# Mutating a nanobody against a YopX domain protein

The starting design was a 120-residue nanobody, set against the strands and neighboring loops of a YopX protein domain-containing protein from Aliiroseovarius. All structures and binding outcomes here were predicted by computation, not measured in an assay.

Target sequence: MQVSLSKIINSSTFECSLGSFSAQLIGAKSYNVGDFFELDTTEVFERDLNLFQSVDEPGIIWDGERNWLTGILENILDRDTAILRIHDSQLLFEYSGSLVGFKDLPVSLMAMRLQLFPIEY

Starting nanobody: EVQLVESGGGLVQPGGSLRLSCTTSTSSRFIMLRGWYRQAPGKQRELVASIFHYGRTKYADSMKGRFTISRDNARNTVFLEMNNLTTEDTAVYYCNALVRINSKDLALYWGQGTQVTVSS

The two are predicted to dock like this:
């Protein structure tokens, strides 16, 4: 999911138009407000990612321990690969649990770790 | 419009090997996921292997170490190395790519396919 950093809170905590999140920056040595990145859940495992049907507003929330990504489960590409739409942005993610019954529903992904990749990478 | 071009299909004897290639018309930096799929006559299209932009690979259980997906991002190419082929591997092989088409949207594109025929 492409994001532009609207605020750099510290070395691992950021804001974008969708909310606040904690992420590891991959492959960039410097960054500024307004820079573009690919935000991803690349190190998500069954224990590190949970999927719930949600009543929350779409967006991203860092709660001090976990990231909560809320949107519509839009596409299931294969058994464990899908697309979450958060407002008008699409996130590709893997999920080792069952996606059956969640298609086209509002869901929250709980993720311990997120990653930021430079767009030029 | 993104174009994918498969190559490397053909006729091979049982036990033989083939390497498929798929070149995209867009830069690999915009490609989030690439996959190889196959469809045998009268069967549904099935995943063979996939590779994420960050390098993680996945394989269908039936491919158990016989097939390897790899990439060359500088050449915008993904490969499928197929070994120990059997007649059950006879199918049309398709590549696909999930591509970032703007700041918000992903789109899925398919190649036209390349035939793999394994016959004695």
């Amino acid at each position: 999911m492409q994001v532009s950093l609207s605020k750099i809170i510290n070395s691992s905590t950021f804001e974008c138009s969708l909310g606040s999140f904690s992420a590891q920056l991959i492959g960039a040595k410097s960054y500024n407000v307004g820079d573009f990145f690919e935000l991803d859940t690349t190190e998500v495992f069954e224990r590190d990612l949970n999927l719930f049907q949600s009543v929350d507003e779409p967006g991203i929330i860092w709660d001090g321990e976990r990231n909560w990504l809320t949107g519509i489960l839009e596409n299931i590409l294969d058994r464990d690969t899908a697309i979450l739409r958060i407002h008008d942005s699409q996130l590709l993610f893997e999920y080792s649990g069952s996606l059956v019954g969640f298609k086209d529903l509002p869901v929250s992904l709980m993720a311990m770790r997120l990653q930021l990749f430079p767009i030029e990478y | 419009e993104v174009q994918l071009v498969e190559s490397g299909g053909g006729l091979v004897q049982p036990g033989g090997s083939l390497r498929l290639s798929c070149t995209t018309s867009t830069s690999s930096r915009f490609i989030m996921l690439r996959g190889w799929y196959r469809q045998a006559p009268g069967k549904q299209r099935e995943l063979v292997a996939s590779i994420f932009h960050y390098g993680r690979t996945k394989y269908a259980d039936s491919m158990k170490g016989r097939f390897t997906i790899s990439r060359d991002n500088a050449r915008n190419t993904v490969f499928l190395e197929m070994n120990n082929l059997t007649t059950e591997d006879t199918a049309v092989y398709y590549c696909n790519a999930l591509v970032r088409i703007n700041s918000k949207d992903l789109a899925l594109y398919w190649g036209q396919g390349t035939q793999v025929t394994v016959s004695s």

Residues are numbered sequentially along each chain, not by an antibody scheme. The binder's Leu33 (CDR1), Phe52 (CDR2) and Leu98 (CDR3) gathered around target Leu92. Around this nonpolar center, binder Arg56, Lys58, Arg100 and Lys104 paired with acidic target residues, and binder Asp105 with target Arg85. Each step mutated the best nanobody so far, called the incumbent.

Step 1. Y54V/R56V changed CDR2, where Tyr54 lay against target Asp40, Thr42 and Phe117 and hydrogen-bonded to Glu94, the salt-bridge partner of Arg56. Following these mutations, predicted binding was reduced. The valines kept some packing, but neither reached target Glu94, and binder His53 lost its hydrogen bond to Asp40. The missing polar contacts were the likely cost.

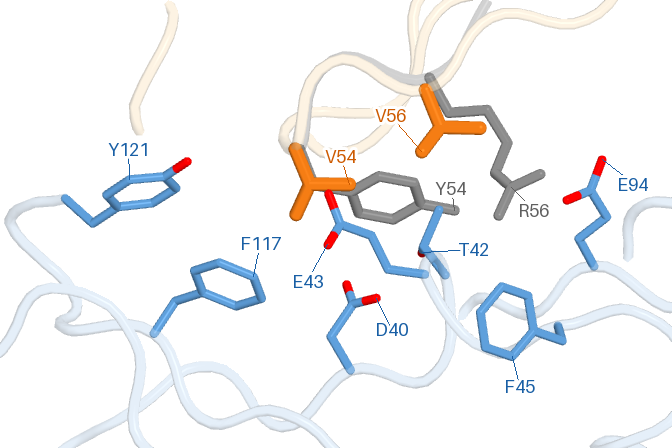
Y54V/R56V is shown near target Asp40, Thr42, Glu94 and Phe117, with old side chains gray, new ones orange and target residues blue. Only one of the repeated predictions is pictured each time, with dashes for its possible hydrogen bonds; only those that persist from model to model count as bonds in the text.

Step 2. K104L replaced a CDR3 lysine that formed a salt bridge with target Asp88 and a backbone hydrogen bond with Gln90. Carrying it, the binder was predicted to bind like the incumbent, which was retained. Leucine rested on target Asp88 and Ser89 and kept the backbone bond, suggesting that the charge was dispensable.

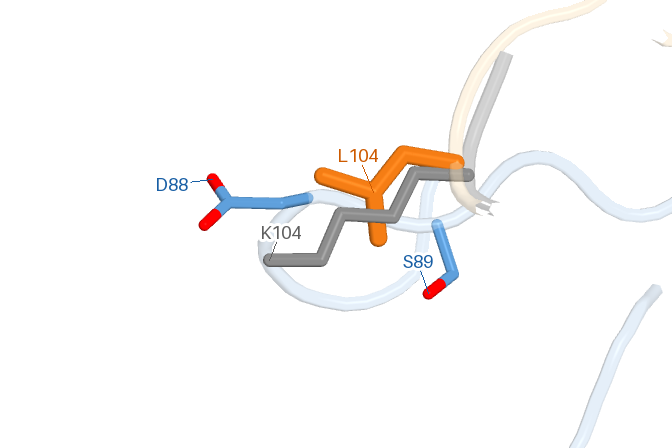
K104L is shown with target Asp88 and Ser89.

Step 3. L98R altered a CDR3 leucine seated on target Ile83 and Leu92. The mutation was computed to be unfavorable for binding. Arginine lay against target Leu77 instead, and binder Leu106 lost its packing against Gln90. A long, charged side chain probably suited this hydrophobic patch poorly.

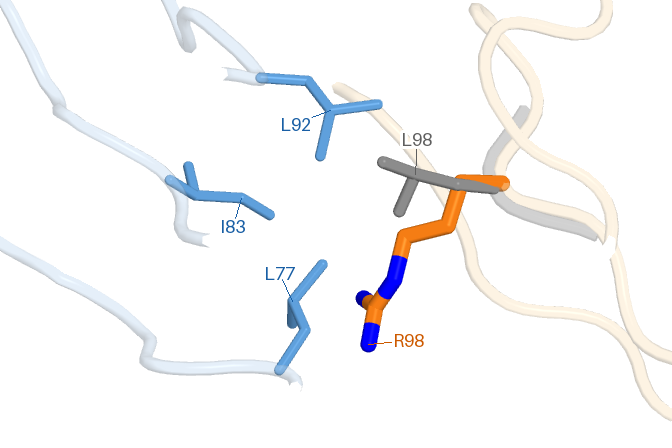
L98R is shown with target Leu77, Ile83 and Leu92.

Step 4. L33G/F52Y changed two neighbors of target Leu92, of which Phe52 also touched Thr81 and Glu94. The pair was a heavy loser in predicted binding. No reliable placement of the binder emerged, so contacts could not explain the result, although glycine may have hollowed out the nonpolar center.

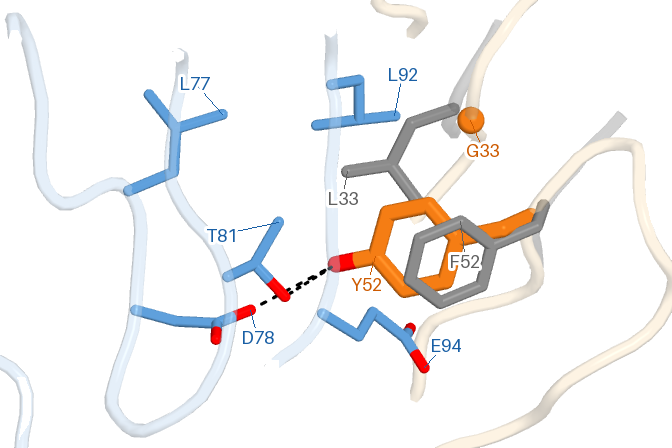
L33G/F52Y is shown with target Thr81, Leu92 and Glu94.

Step 5. Y54R replaced the tyrosine that touched target Asp40, Thr42, Glu94 and Phe117. With it, the modelled complex appeared more stable, and this design became the incumbent. Arg54 lay against target Phe117, while binder framework residues Tyr37 and Leu47 gained contacts with target Leu77 and Asp78, respectively. Binder Met32 and His53 lost theirs. Arg54 showed no salt bridge, but its charge may have complemented the acidic surface.

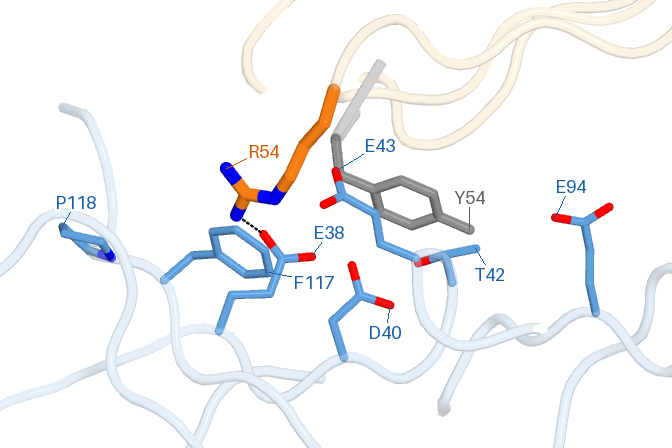
Y54R is shown with target Glu38, Asp40, Glu94 and Phe117.

Step 6. F52M/R56L removed a ring touching target Thr42, Leu92 and Glu94, and an arginine engaging Glu94, Phe45 and the Thr42 backbone. The pair was expected to weaken the complex greatly. Methionine still met target Leu92 and Glu94, but leucine only grazed Glu94. Losing the ring, the arginine or both apparently outweighed a new salt bridge from binder Asp61 to target Arg79.

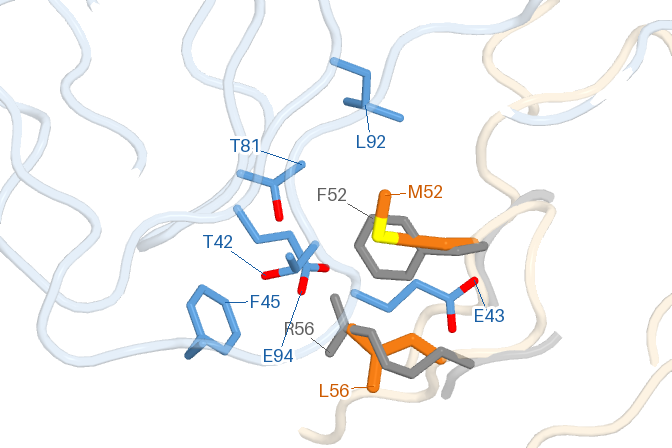
F52M/R56L is shown with target Thr42, Phe45, Leu92 and Glu94.

Step 7. F52Q/R100N replaced the same ring and a CDR3 arginine resting on target Gln2. Following these mutations, predicted binding fell sharply. Gln52 hydrogen-bonded to target Glu94 but left Thr42 and Leu92, while Asn100 scarcely reached Gln2. The hydrogen bond probably could not repay the lost packing.

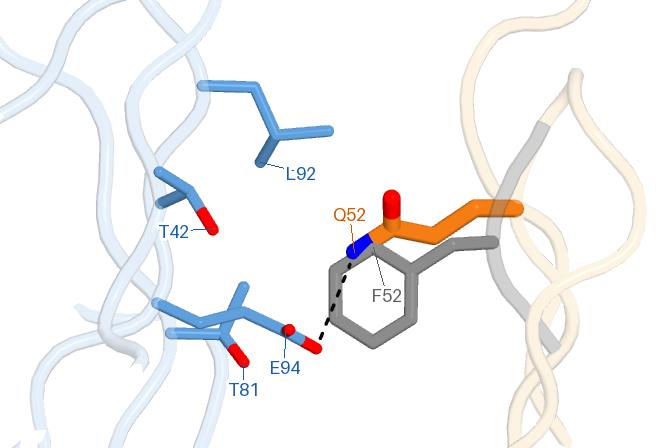
F52Q is shown with target Thr42, Leu92 and Glu94.

Step 8. H53K/K58R changed CDR2, where His53 had no stable contact and Lys58 engaged target Asp78, Asp80, Thr81 and Glu94. Carrying both, the binder was predicted to bind better and became the incumbent. Lys53 formed a salt bridge with target Glu38, which binder Met32 touched again, and Arg58 paired with Asp78 and Glu94. The added charge plausibly helped, though neither mutation was tested alone.

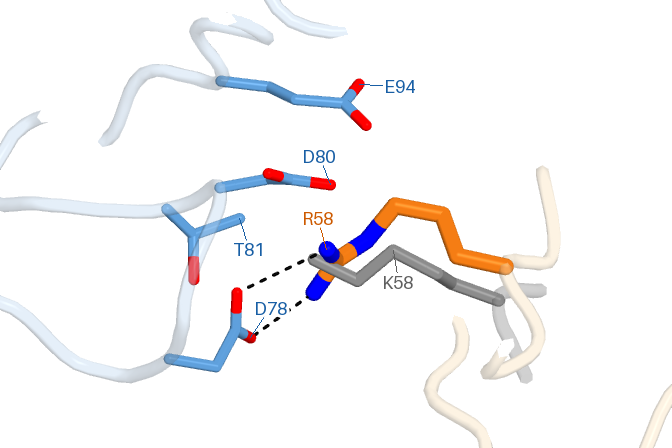
K58R is shown with target Asp78, Asp80, Thr81 and Glu94.

Step 9. R58H/S103D replaced the arginine paired with target Asp78 and Glu94, and a CDR3 serine touching Gln2. The combination was unfavorable for predicted binding. His58 hydrogen-bonded to target Asp80, and Asp103 hardly met Gln2. Lost salt bridges, or an added negative charge near an acidic target, could account for the decline.

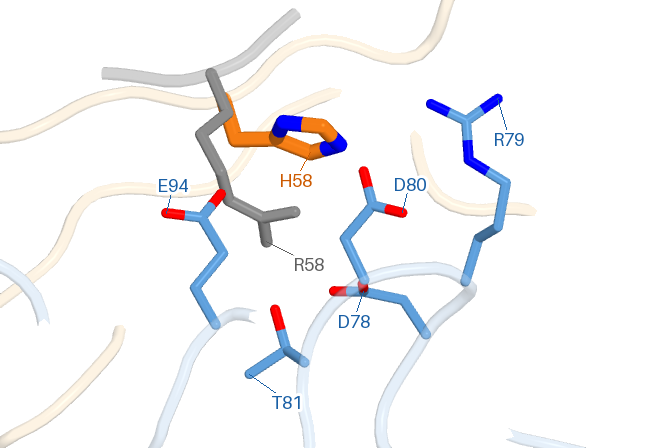
R58H is shown with target Asp78, Asp80 and Glu94.

Step 10. L33V/F52W shrank one side chain on target Leu92 and enlarged another. In predicted binding, the pair lost by a wide margin. Both still touched Leu92, and tryptophan reached target Thr81 and Phe93. Despite gains elsewhere, binder Lys53 lost target Glu38 and binder Arg56 lost the Thr42 backbone, so the reshaped center may have displaced CDR2.

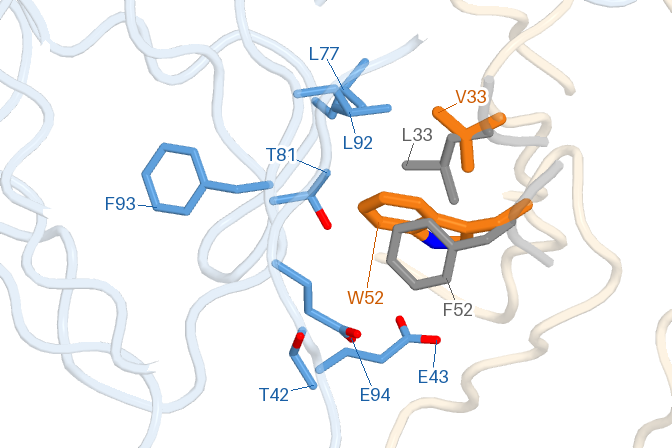
L33V/F52W is shown with target Thr81, Leu92, Phe93 and Glu94.

Step 11. L33F/F52T changed the same neighbors of target Leu92, with the size changes reversed. The modelled complex appeared far less stable than the incumbent's. Phe33 lay against target Leu77, Asp78 and Thr81, and Thr52 hydrogen-bonded to Glu94. Neither now covered Leu92, which probably undermined the hydrophobic center.

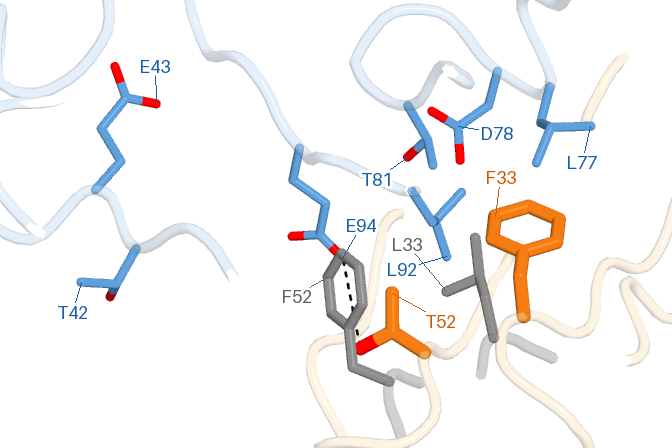
L33F/F52T is shown with target Leu77, Asp78, Leu92 and Glu94.

Step 12. R54N/L106H replaced Arg54, by now paired with target Glu38 and touching Glu43 and Phe117, and CDR3 Leu106, which met target Ile83 and Gln90. The mutations were expected to weaken the complex severely. The binder could not be placed with confidence, leaving the loss of charge or of nonpolar packing as conjectures only.

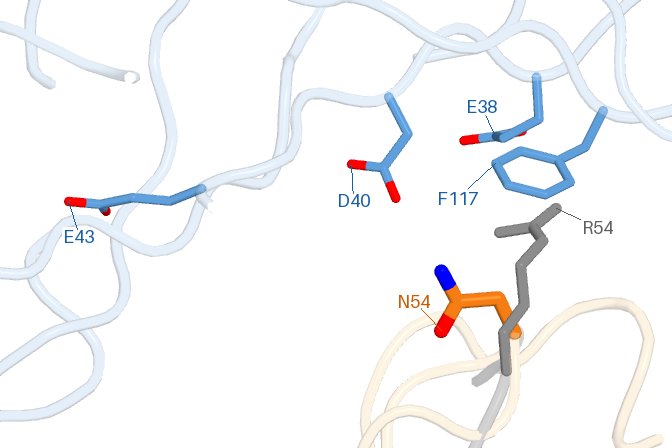
R54N is shown with target Glu38, Glu43 and Phe117.

Step 13. L33Q put an amide in place of the CDR1 leucine on target Leu92. Following this mutation, computed binding was reduced. Glutamine only brushed target Leu77, Asp78, Thr81 and Leu92, although binder Tyr37 gained a hydrogen bond to Asp78. This single change suggested that position 33 needed snug nonpolar packing.

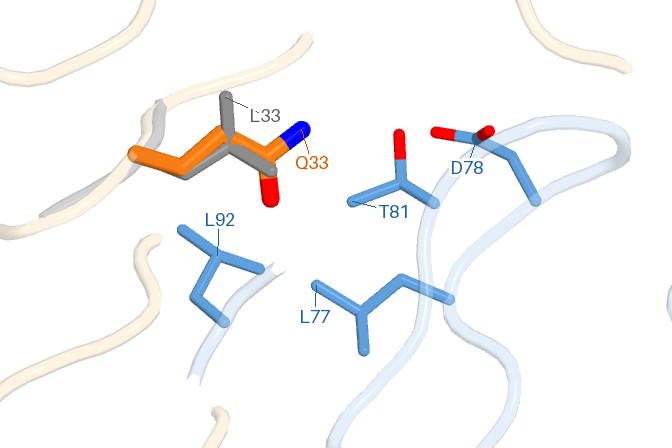
L33Q is shown with target Leu77, Asp78, Thr81 and Leu92.

Step 14. R54K/R56G replaced the arginines paired with target Glu38 and Glu94, respectively. Carrying both, the binder was predicted to bind far worse than the incumbent. Lys54 found target Asp40 and Gln115, but Gly56 made no lasting contact, and binder Arg100 replaced Lys53 at Glu38. Losing Arg56 was a likely contributor, consistent with steps 1 and 6, though it was never isolated.

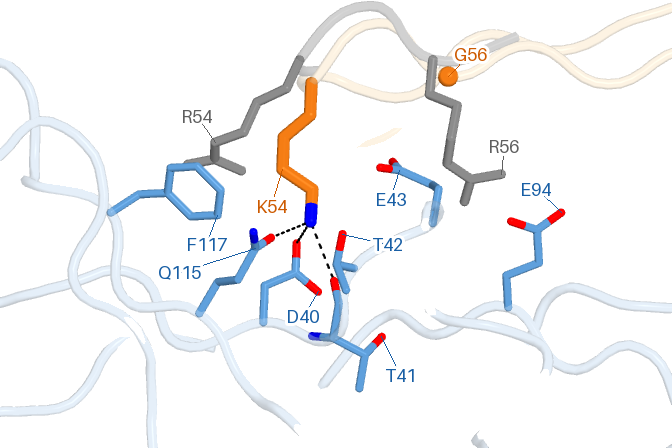
R54K/R56G is shown with target Asp40, Thr42, Glu94 and Gln115.

Step 15. F52W/R58S enlarged the ring on target Leu92 and removed the arginine bridging to Asp78 and Glu94. The pair was computed to be unfavorable for binding. Tryptophan kept the ring's contacts and added target Thr81, whereas serine barely reached Glu94. The lost salt bridges offered the simplest explanation, but the bulkier ring may have contributed.

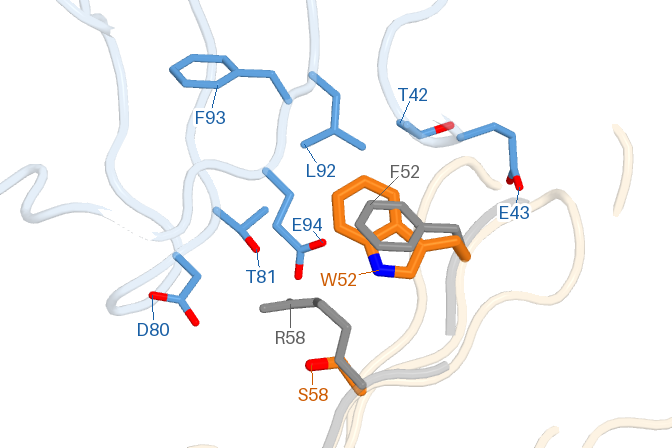
F52W/R58S is shown with target Thr81, Leu92 and Glu94.

Step 16. M32Q/L98V changed a CDR1 methionine on target Glu38 and the leucine on target Leu77, Ile83 and Leu92. The verdict on predicted binding was neutral, and the incumbent stayed. Gln32 hydrogen-bonded to Glu38, while valine only skimmed Leu77 and Ile83. New contacts, including binder Leu106 on target Leu92, may have offset the looser packing.

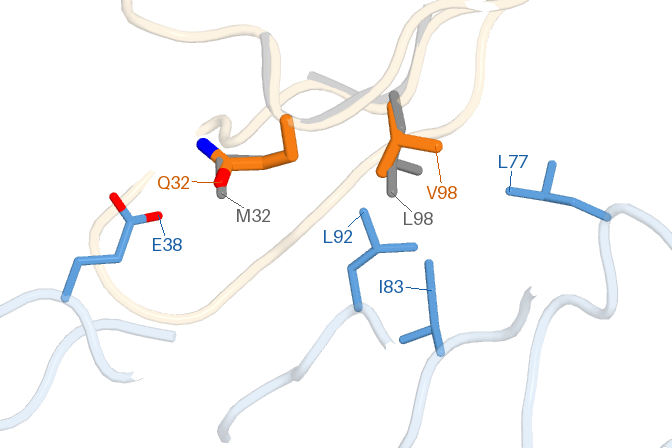
M32Q/L98V is shown with target Glu38, Leu77, Ile83 and Leu92.

Step 17. M32L/R100Y replaced that methionine on target Glu38 and the arginine lying against target Met1 and Gln2. With both, the modelled complex appeared more stable, and the design became the incumbent. Leu32 joined the cluster on target Leu92. Tyr100 kept the arginine's packing and hydrogen-bonded to target Glu38 and the Met1 backbone. Either gain could have been responsible.

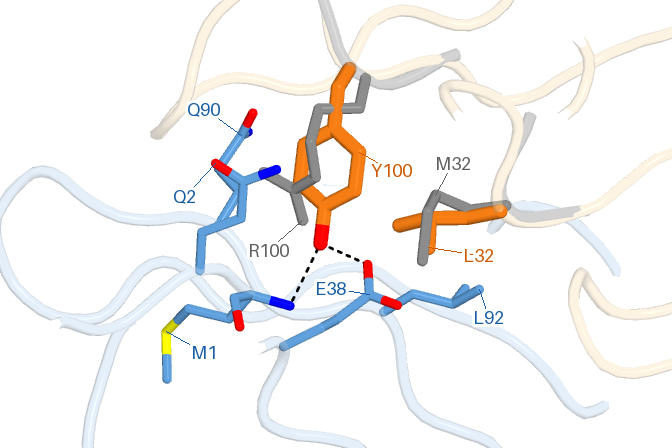
M32L/R100Y is shown with target Met1, Gln2, Glu38 and Leu92.

The best design thus carried M32L/H53K/Y54R/K58R/R100Y. It was predicted to bind far better than the starting nanobody, and its interface was modelled with confidence.

Final nanobody: EVQLVESGGGLVQPGGSLRLSCTTSTSSRFILLRGWYRQAPGKQRELVASIFKRGRTRYADSMKGRFTISRDNARNTVFLEMNNLTTEDTAVYYCNALVYINSKDLALYWGQGTQVTVSS

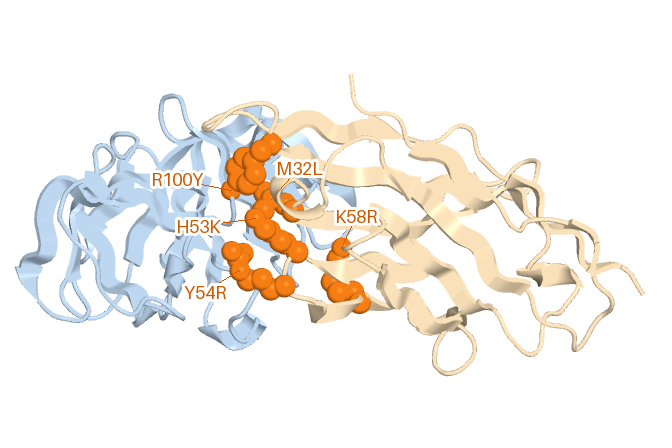
The whole final complex is shown with the target pale blue, the binder pale orange and the side chains that differ from the start as orange spheres.

Against this target, the predictions favored a hydrophobic center on target Leu92, built from binder Leu33, Phe52 and Leu98 and joined by Leu32. Around it, they favored basic CDR2 side chains facing the target's acids: Lys53 and Arg54 toward Glu38, Arg56 toward Glu94, and Arg58 toward Asp78. In CDR3, the preferred design placed Tyr100 against the target's N terminus and Glu38, and kept backbone hydrogen bonds from positions 104 and 106 to target Gln90. Position 104 accepted either lysine or leucine.

The predictions disfavored a polar side chain at binder position 33 and a charged one at 98. Every design that replaced Phe52 or removed the positive charge at 56 or 58 also fared worse, although each carried a second mutation. New hydrogen bonds were generally a poor trade for the central packing or the CDR2 salt bridges.